Reading a nanobody interface on a bacterial lipocalin-like protein

The surface this nanobody covers on its target, a bacterial lipocalin-like domain-containing protein, is built from strands, neighbouring loops and a short stretch of helix. Leucine, isoleucine and proline side chains make up its nonpolar ground, with arginine, lysine and aspartate among them.

The target sequence is: MHRFSARMRASLALLVLGMALPWSATMAQPALKDQIVGTWSYVSVDLIRSDGTRIPLFGPNPQGQANFDSNGRYILMTVRAGQAKFASTSRMEGTPEENKAVVLGSIAHFGRYTVDEANRTITFHIETSTFPNWNGTEQKRPFTVTGDELTWQTPASTGDGIAEVVLKRAK

The starting nanobody is: QWQLVESGGGLVQAGGSLRLSCTASGFTSAIVLMGWYRQTAGNEREWVAFIDYLGYTEYADSVKGRFTISRDNAKNTVYLQMNSLKPEDTAVYYCAALDPDNYKFSWGQGTPVTVSS

Structure prediction before any mutation:
Amino acid sequence: MHRFSARMRASLALLVLGMALPWSATMAQPALKDQIVGTWSYVSVDLIRSDGTRIPLFGPNPQGQANFDSNGRYILMTVRAGQAKFASTSRMEGTPEENKAVVLGSIAHFGRYTVDEANRTITFHIETSTFPNWNGTEQKRPFTVTGDELTWQTPASTGDGIAEVVLKRAK
Amino acid sequence: QWQLVESGGGLVQAGGSLRLSCTASGFTSAIVLMGWYRQTAGNEREWVAFIDYLGYTEYADSVKGRFTISRDNAKNTVYLQMNSLKPEDTAVYYCAALDPDNYKFSWGQGTPVTVSS
Repeated sequence: MHRFSARMRASLALLVLGMALPWSATMAQPALKDQIVGTWSYVSVDLIRSDGTRIPLFGPNPQGQANFDSNGRYILMTVRAGQAKFASTSRMEGTPEENKAVVLGSIAHFGRYTVDEANRTITFHIETSTFPNWNGTEQKRPFTVTGDELTWQTPASTGDGIAEVVLKRAK
Repeated sequence: QWQLVESGGGLVQAGGSLRLSCTASGFTSAIVLMGWYRQTAGNEREWVAFIDYLGYTEYADSVKGRFTISRDNAKNTVYLQMNSLKPEDTAVYYCAALDPDNYKFSWGQGTPVTVSS
């Protein structure tokens, strides 16, 4: 669909032998994996229910970053904005409520990632997570990447809704 | 198994107030996002309000400024203070608690609220 050569209709012979020579379509976009490489800042982490209700799972302004390198490794950290500081200056001396709030308001993990171009899914192969039950597991995420926006979701069959992560490219 | 028990519904005149409660068991309140939905006959459940584990609240536009959601984590209880009630607030009110592991809501039995003009 994208072309500059409507103006060459009179020279039909050239385009016909080209059979729409691949000057445009295949060069238009890099592979999805290449588009994902880089650093991304969190915009939202929402549960989207079938009734259209959006519930911010990390509050209204989640903080954090995801990085995908060209060698197939990733790291990400998601943190609820505005979490209360501990009363103590020692991070080992939180109250039970302070400790629970940090656990509930944050997640980080790293490992390898793969991209299935045909099905437009990222698979996170989690090596280590701050929630240790995820160590050694996989998370498959349908995704889109469009310029400076990256979005991934839980699969459509998960629960009564879909968790959606929206990120924007850093820098 | 998560169980949710609502109370506080009843009949009230327009302009009046009611306070609904919902007590949860089978999980800790700090793990669960909780909220209220309502349903009129023949319609789907309509979202009213939610409160997350750190006290962040959101309200449907139709109730903003009139309803207040709050929670008492020590009692595993969420409240809906409903002020300036209108006849269109008449519904069965359901407490909901979100399971963070599977993104599924657990529902209470519902408590009917009738606002007469």

Residues are numbered sequentially along each chain, not by an antibody scheme. All structures and binding effects here come from a computer model's assessment of the interface, not from measurement. We follow a ranked series of candidates, each made from the best design so far, called the parent, and compared with it.

The first candidate carries I31S, in CDR1. Following this edit, the complex is predicted to be about equally stable. The binder's Ile31 has no consistent contact with the target, whereas serine forms a hydrogen bond to target Lys100. Such a bond may do little more than replace bonds to water, and the starting design remains the parent.

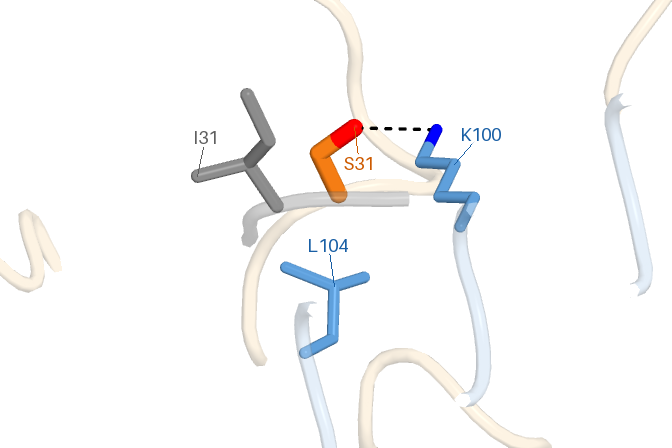
The I31S edit is shown with the old side chain in gray, the new one in orange, and target Lys100 and Leu104 in blue. Dashes in these pictures mark polar contacts in a single prediction; a bond that most other predictions lack is treated as absent in the text.

The predicted outcome of Y103N, in CDR3, is a large loss of binding. The binder's Tyr103 rests against target Leu47, Leu57 and Ala163, and its backbone hydrogen bonds to that of target Asp160. With asparagine, the model cannot place the binder reliably. A short polar side chain probably cannot cover this nonpolar patch as the ring does, and Tyr103 stays.

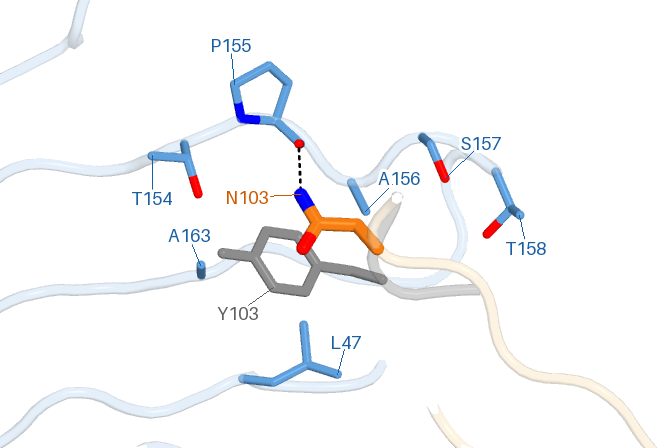
The Y103N edit is shown with target residues including Leu47, Thr154, Thr158 and Ala163.

For Y56F, in CDR2, the prediction is a large loss of affinity. The binder's Tyr56 lies against target Pro56 and Pro60, a common pairing of aromatic and proline rings, while the variant has no dependable binding geometry. Only the hydroxyl is removed, which suggests that it matters, though the contacts do not show why. The edit is dropped.

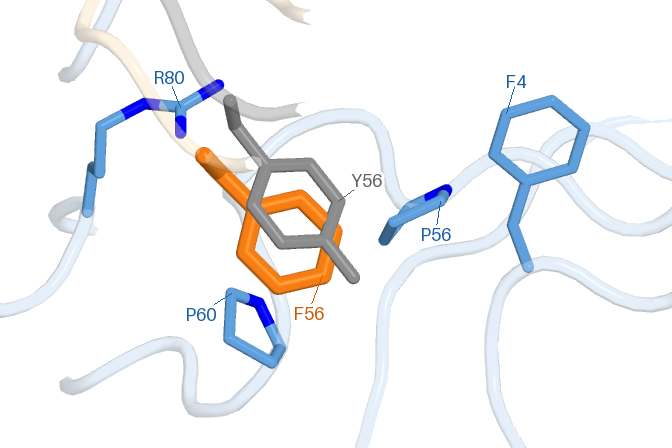
The Y56F edit is shown with target Pro56, Pro60 and Arg80.

Next to the parent, the F50Y variant is expected to bind worse. Phe50, in the binder's CDR2, sits against target Ile55 and Pro56, and with tyrosine the placement of the binder becomes uncertain. One possible reason is the cost of burying a hydroxyl against nonpolar side chains. Phe50 is retained.

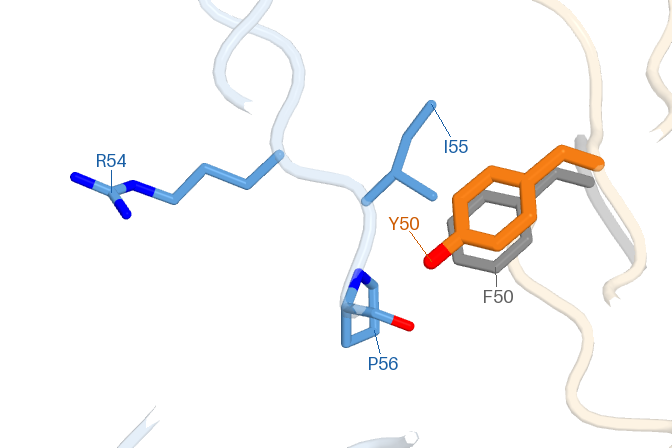
The F50Y edit is shown with target Arg54, Ile55 and Pro56.

Following L98Y, in CDR3, the modelled complex is about as stable as before. The binder's Leu98 touches target Leu47, and tyrosine reaches Leu57 as well. Its neighbours adjust: binder Tyr103 loses its contacts with those leucines and its backbone bond to target Asp160, but gains a hydrogen bond to target Arg141 and packing against Thr158. Binder Phe105 also picks up target Leu47. These gains and losses appear to cancel, and the parent is unchanged.

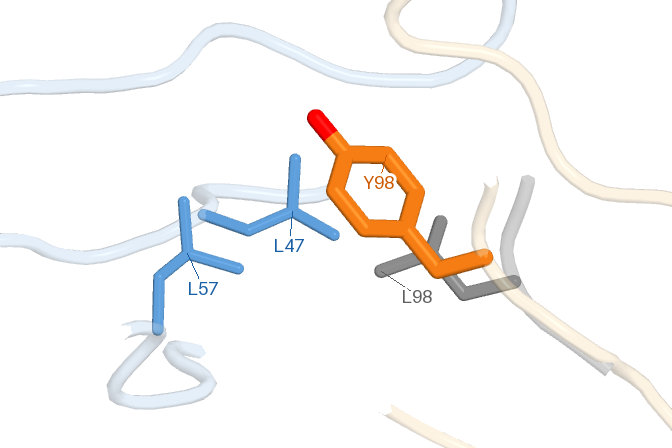
The L98Y edit is shown with target Leu47 and Leu57.

The computed outcome of Y56M is a large loss of binding. A flexible chain replaces the binder ring that lies on target Pro56 and Pro60, and no trustworthy arrangement of the complex emerges. Since neither methionine nor phenylalanine substitutes for tyrosine, nonpolar character alone seems insufficient here. Tyr56 stays.

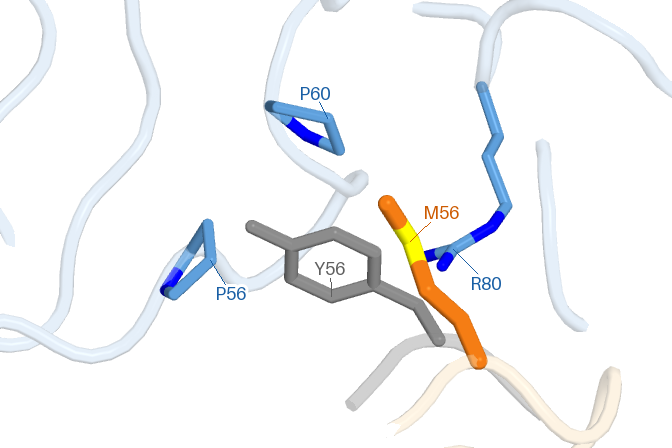
The Y56M edit is shown with target Pro56, Pro60 and Arg80.

For F105W, in CDR3, the model predicts a loss of affinity. The binder's Phe105 leans on target Arg49 and Ile55, but the tryptophan variant is placed too uncertainly for its contacts to be read. The larger ring may not fit the same space, and the edit is not kept.

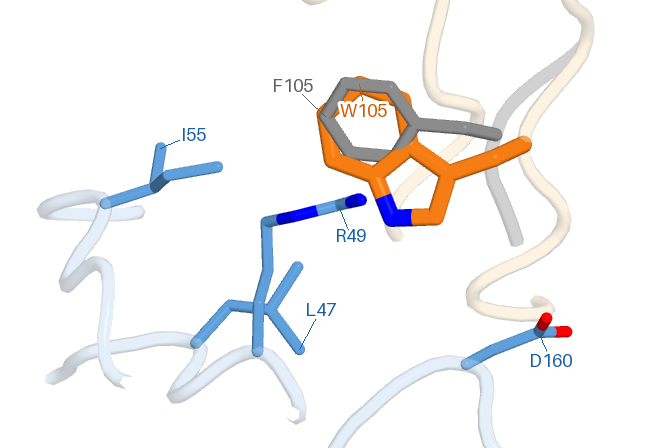
The F105W edit is shown with target Leu47, Arg49, Ile55 and Asp160.

Compared with the parent, the L54A variant is predicted to bind better. Leu54, in the binder's CDR2, contacts target Arg80 and Ala101. Alanine keeps only the Arg80 contact, while the binder's framework Tyr37 gains packing against target Arg49. A branched, greasy side chain may sit awkwardly beside Arg80, which forms a salt bridge with binder Asp52. This candidate becomes the parent.

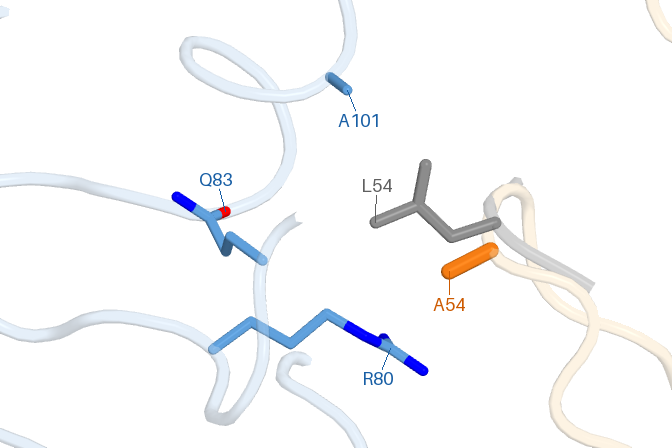
The L54A edit is shown with target Arg80, Gln83 and Ala101.

Following V32F, in CDR1, the complex is predicted to be more stable. The binder's Val32 only grazes target Leu104, whereas phenylalanine packs against both Leu104 on the helix and Leu57 in a loop. Binder Tyr37 loses its packing on target Arg49, and binder Tyr53 its hydrogen bond to the backbone of target Gly105. Bridging the leucines apparently outweighs these losses, and V32F is carried forward with L54A.

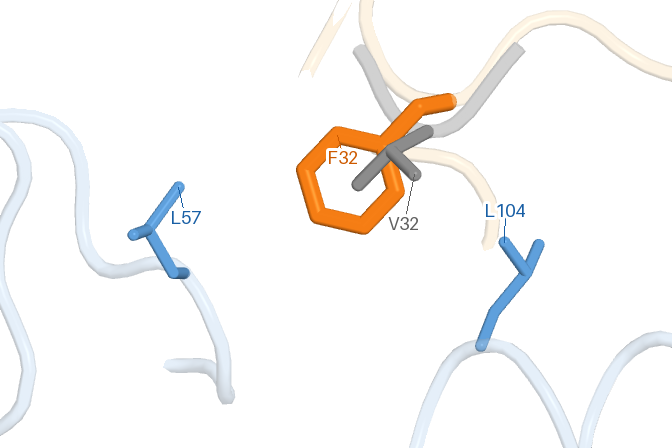
The V32F edit is shown with target Leu57 and Leu104.

The expected outcome of K104Y, in CDR3, is a large loss of binding. In this parent, Lys104 lies against target Asp160, and with tyrosine the model finds no convincing way to seat the binder. A bulky aromatic ring may suit this acidic loop poorly, although this candidate alone cannot separate added bulk from lost charge. The edit is dropped.

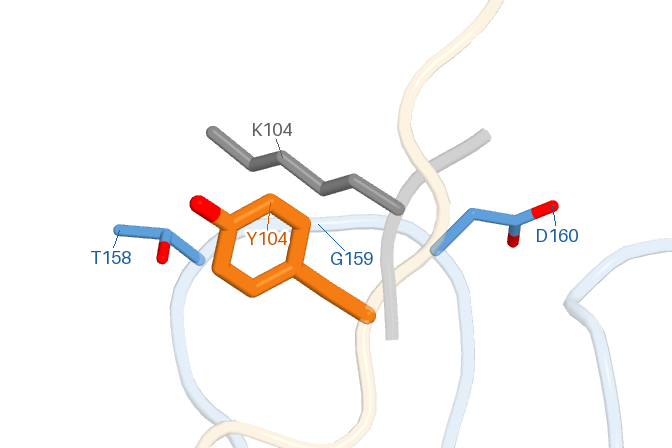
The K104Y edit is shown with target Thr158, Gly159 and Asp160.

For K104H, the prediction is no real change in affinity. Histidine only brushes target Asp160, where lysine packs against it, and binder Tyr103 gains a contact with target Thr154. Histidine is mostly neutral at physiological pH, so a full positive charge seems unnecessary here. The parent keeps Lys104.

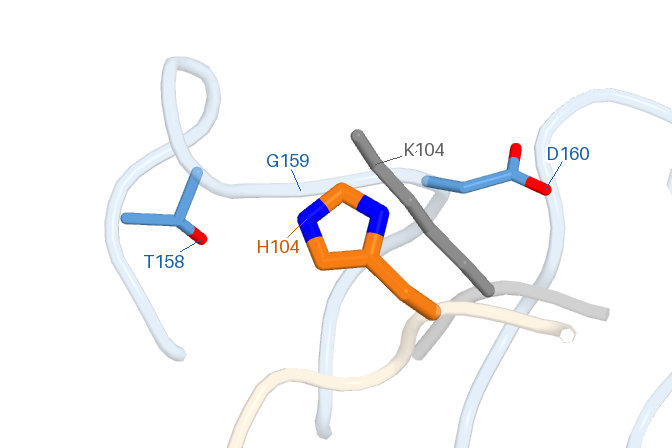
The K104H edit is shown with target Thr158, Gly159 and Asp160.

Next to the parent, the L98V variant is predicted to bind far worse. The parent's Leu98 contacts target Leu47 and Ile55, but the shorter valine scarcely reaches Leu47. Binder Phe32 also loses target Leu104, though binder Tyr53 regains its bond to the target's Gly105 backbone. With tyrosine tolerated in an earlier parent, this position seems to need reach more than one exact shape. Leu98 stays.

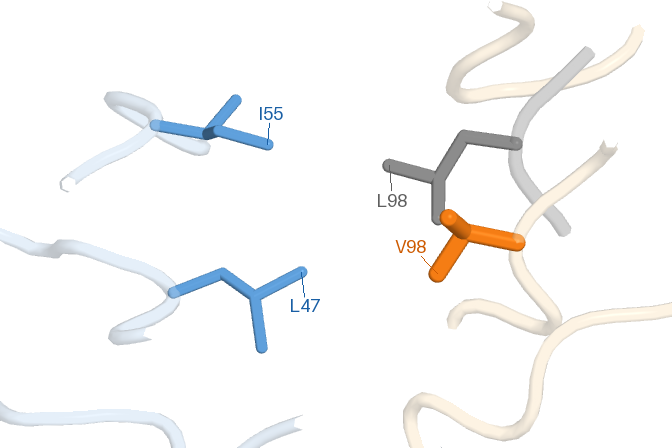
The L98V edit is shown with target Leu47 and Ile55.

Following K104Q, the computed complex is about equally stable. The binder's packing against target Asp160 fades to a light touch with glutamine. A neutral residue doing as well as lysine suggests that tyrosine's trouble lies in its size or shape rather than in the missing charge. The parent is unchanged.

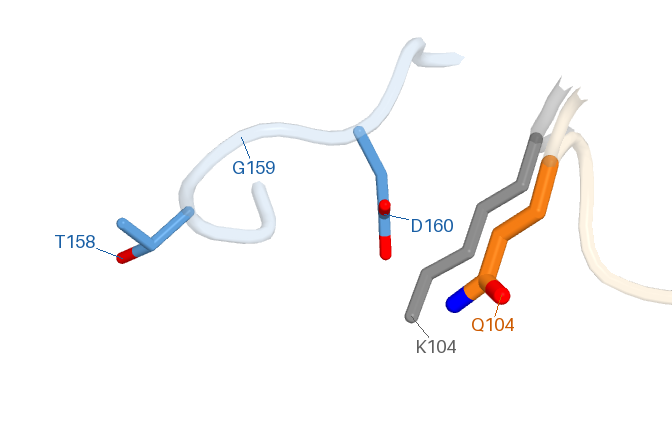
The K104Q edit is shown with target Thr158, Gly159 and Asp160.

The modelled outcome of A54E is no real change in binding. Glutamate rests against target Arg80 as alanine does, and no salt bridge appears despite the opposite charges. Since a longer side chain is tolerated, leucine's disadvantage probably reflects its branching or nonpolar bulk more than its length. Ala54 stays in the binder.

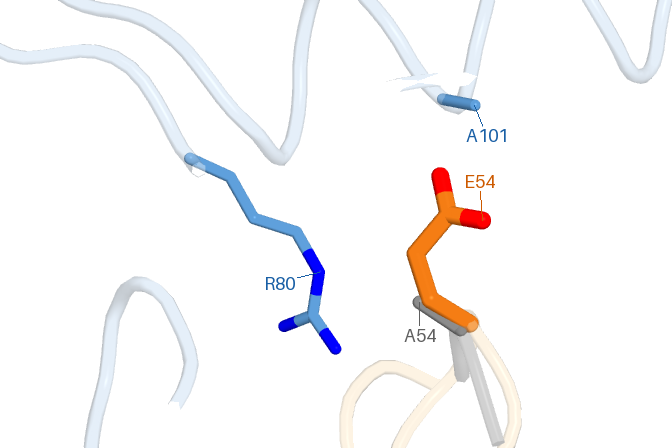
The A54E edit is shown with target Arg80 and Ala101.

For F32I, the prediction is a loss of affinity. The binder's Phe32 spans target Leu57 and Leu104, while isoleucine makes only glancing contact with Leu57. Binder Ala30 now touches target Leu104, apparently without making up the difference. Like valine, isoleucine seems too short for the gap, and the edit is not kept.

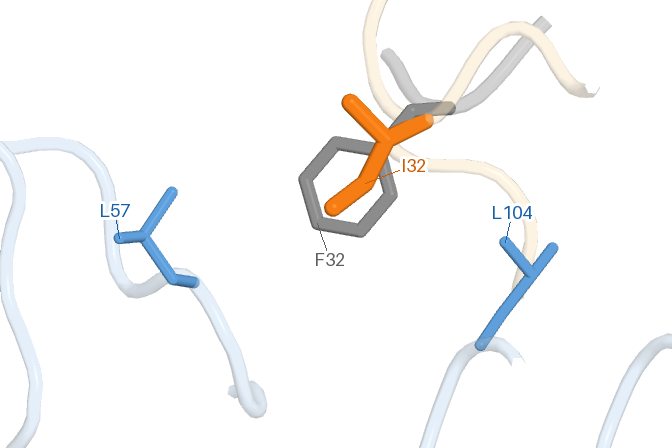
The F32I edit is shown with target Leu57 and Leu104.

Set beside the parent, the E58M variant is expected to bind better. Glu58, in the binder's CDR2, hardly meets target Arg54 and Pro56. Methionine settles against Pro56, and binder Tyr53 recovers its hydrogen bond to the backbone of target Gly105. A flexible nonpolar chain plausibly suits a proline ring better than a carboxylate does. E58M joins L54A and V32F in the parent.

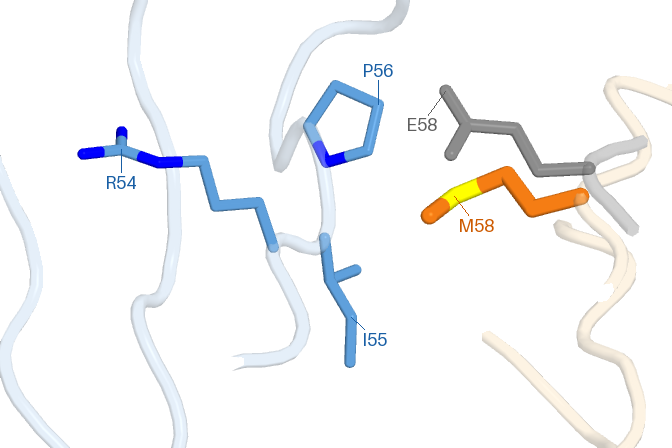
The E58M edit is shown with target Arg54, Ile55 and Pro56.

Following F32W, the complex is predicted to be less stable. Tryptophan contacts target Leu57 and Leu104 just as phenylalanine does. Binder Tyr53 gains a hydrogen bond to the backbone of target Leu104, but binder Ser29 loses its bond to target Lys100. The larger ring may displace CDR1, though the contacts alone do not settle the cause. Phe32 stays.

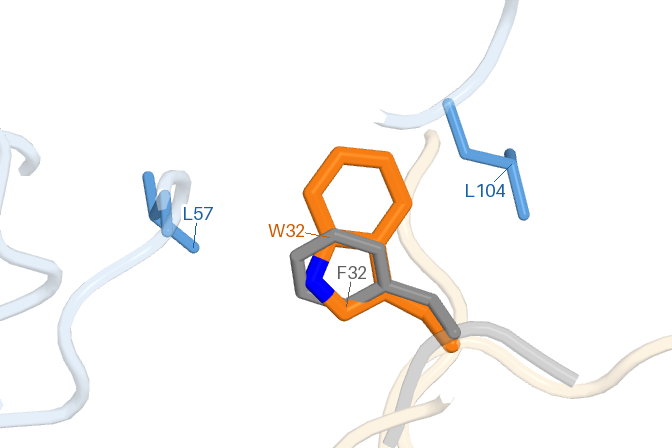
The F32W edit is shown with target Leu57 and Leu104.

The best design of the series carries V32F, L54A and E58M. It is predicted to bind far better than the starting nanobody, with moderate confidence in the modelled interface.

Its sequence is: QWQLVESGGGLVQAGGSLRLSCTASGFTSAIFLMGWYRQTAGNEREWVAFIDYAGYTMYADSVKGRFTISRDNAKNTVYLQMNSLKPEDTAVYYCAALDPDNYKFSWGQGTPVTVSS

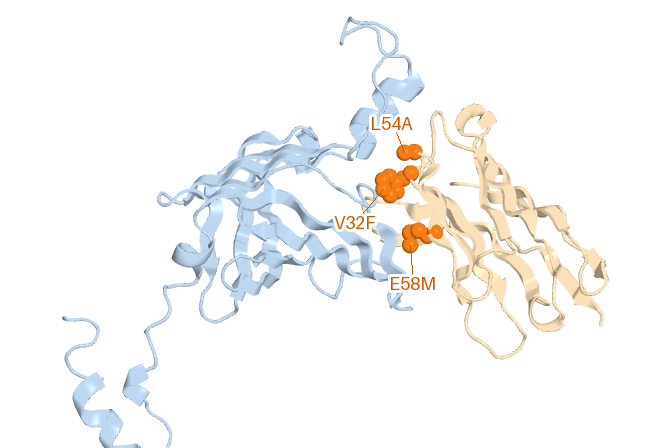
The whole final complex is shown with the target in pale blue, the binder in pale orange, and the side chains changed by V32F, L54A and E58M as orange spheres.

Against this target, the predictions favor well-sized side chains over the nonpolar ground. In the binder, that means phenylalanine at 32 to span target Leu57 and Leu104, tyrosine at 56 on target Pro56 and Pro60, and methionine at 58 beside Pro56. Target Leu47 is best served by Tyr103 together with a side chain of at least leucine's reach at 98. Phenylalanine is preferred at binder positions 50 and 105, against target Ile55 and Arg49 respectively, while alanine or glutamate suits 54, and lysine, histidine or glutamine suits 104. Polar links from binder Asp52 to target Arg80, and from binder Tyr37 to target Arg49 and Asp51, accompany this packing, though no candidate edits those residues.

The predictions disfavor valine, isoleucine or tryptophan at binder position 32, tyrosine at 50 or 104, leucine at 54, glutamate at 58 and tryptophan at 105. Along with tyrosine at 104, the largest predicted losses come from shortening Leu98 or replacing Tyr56 or Tyr103, so these are the binder residues most worth preserving.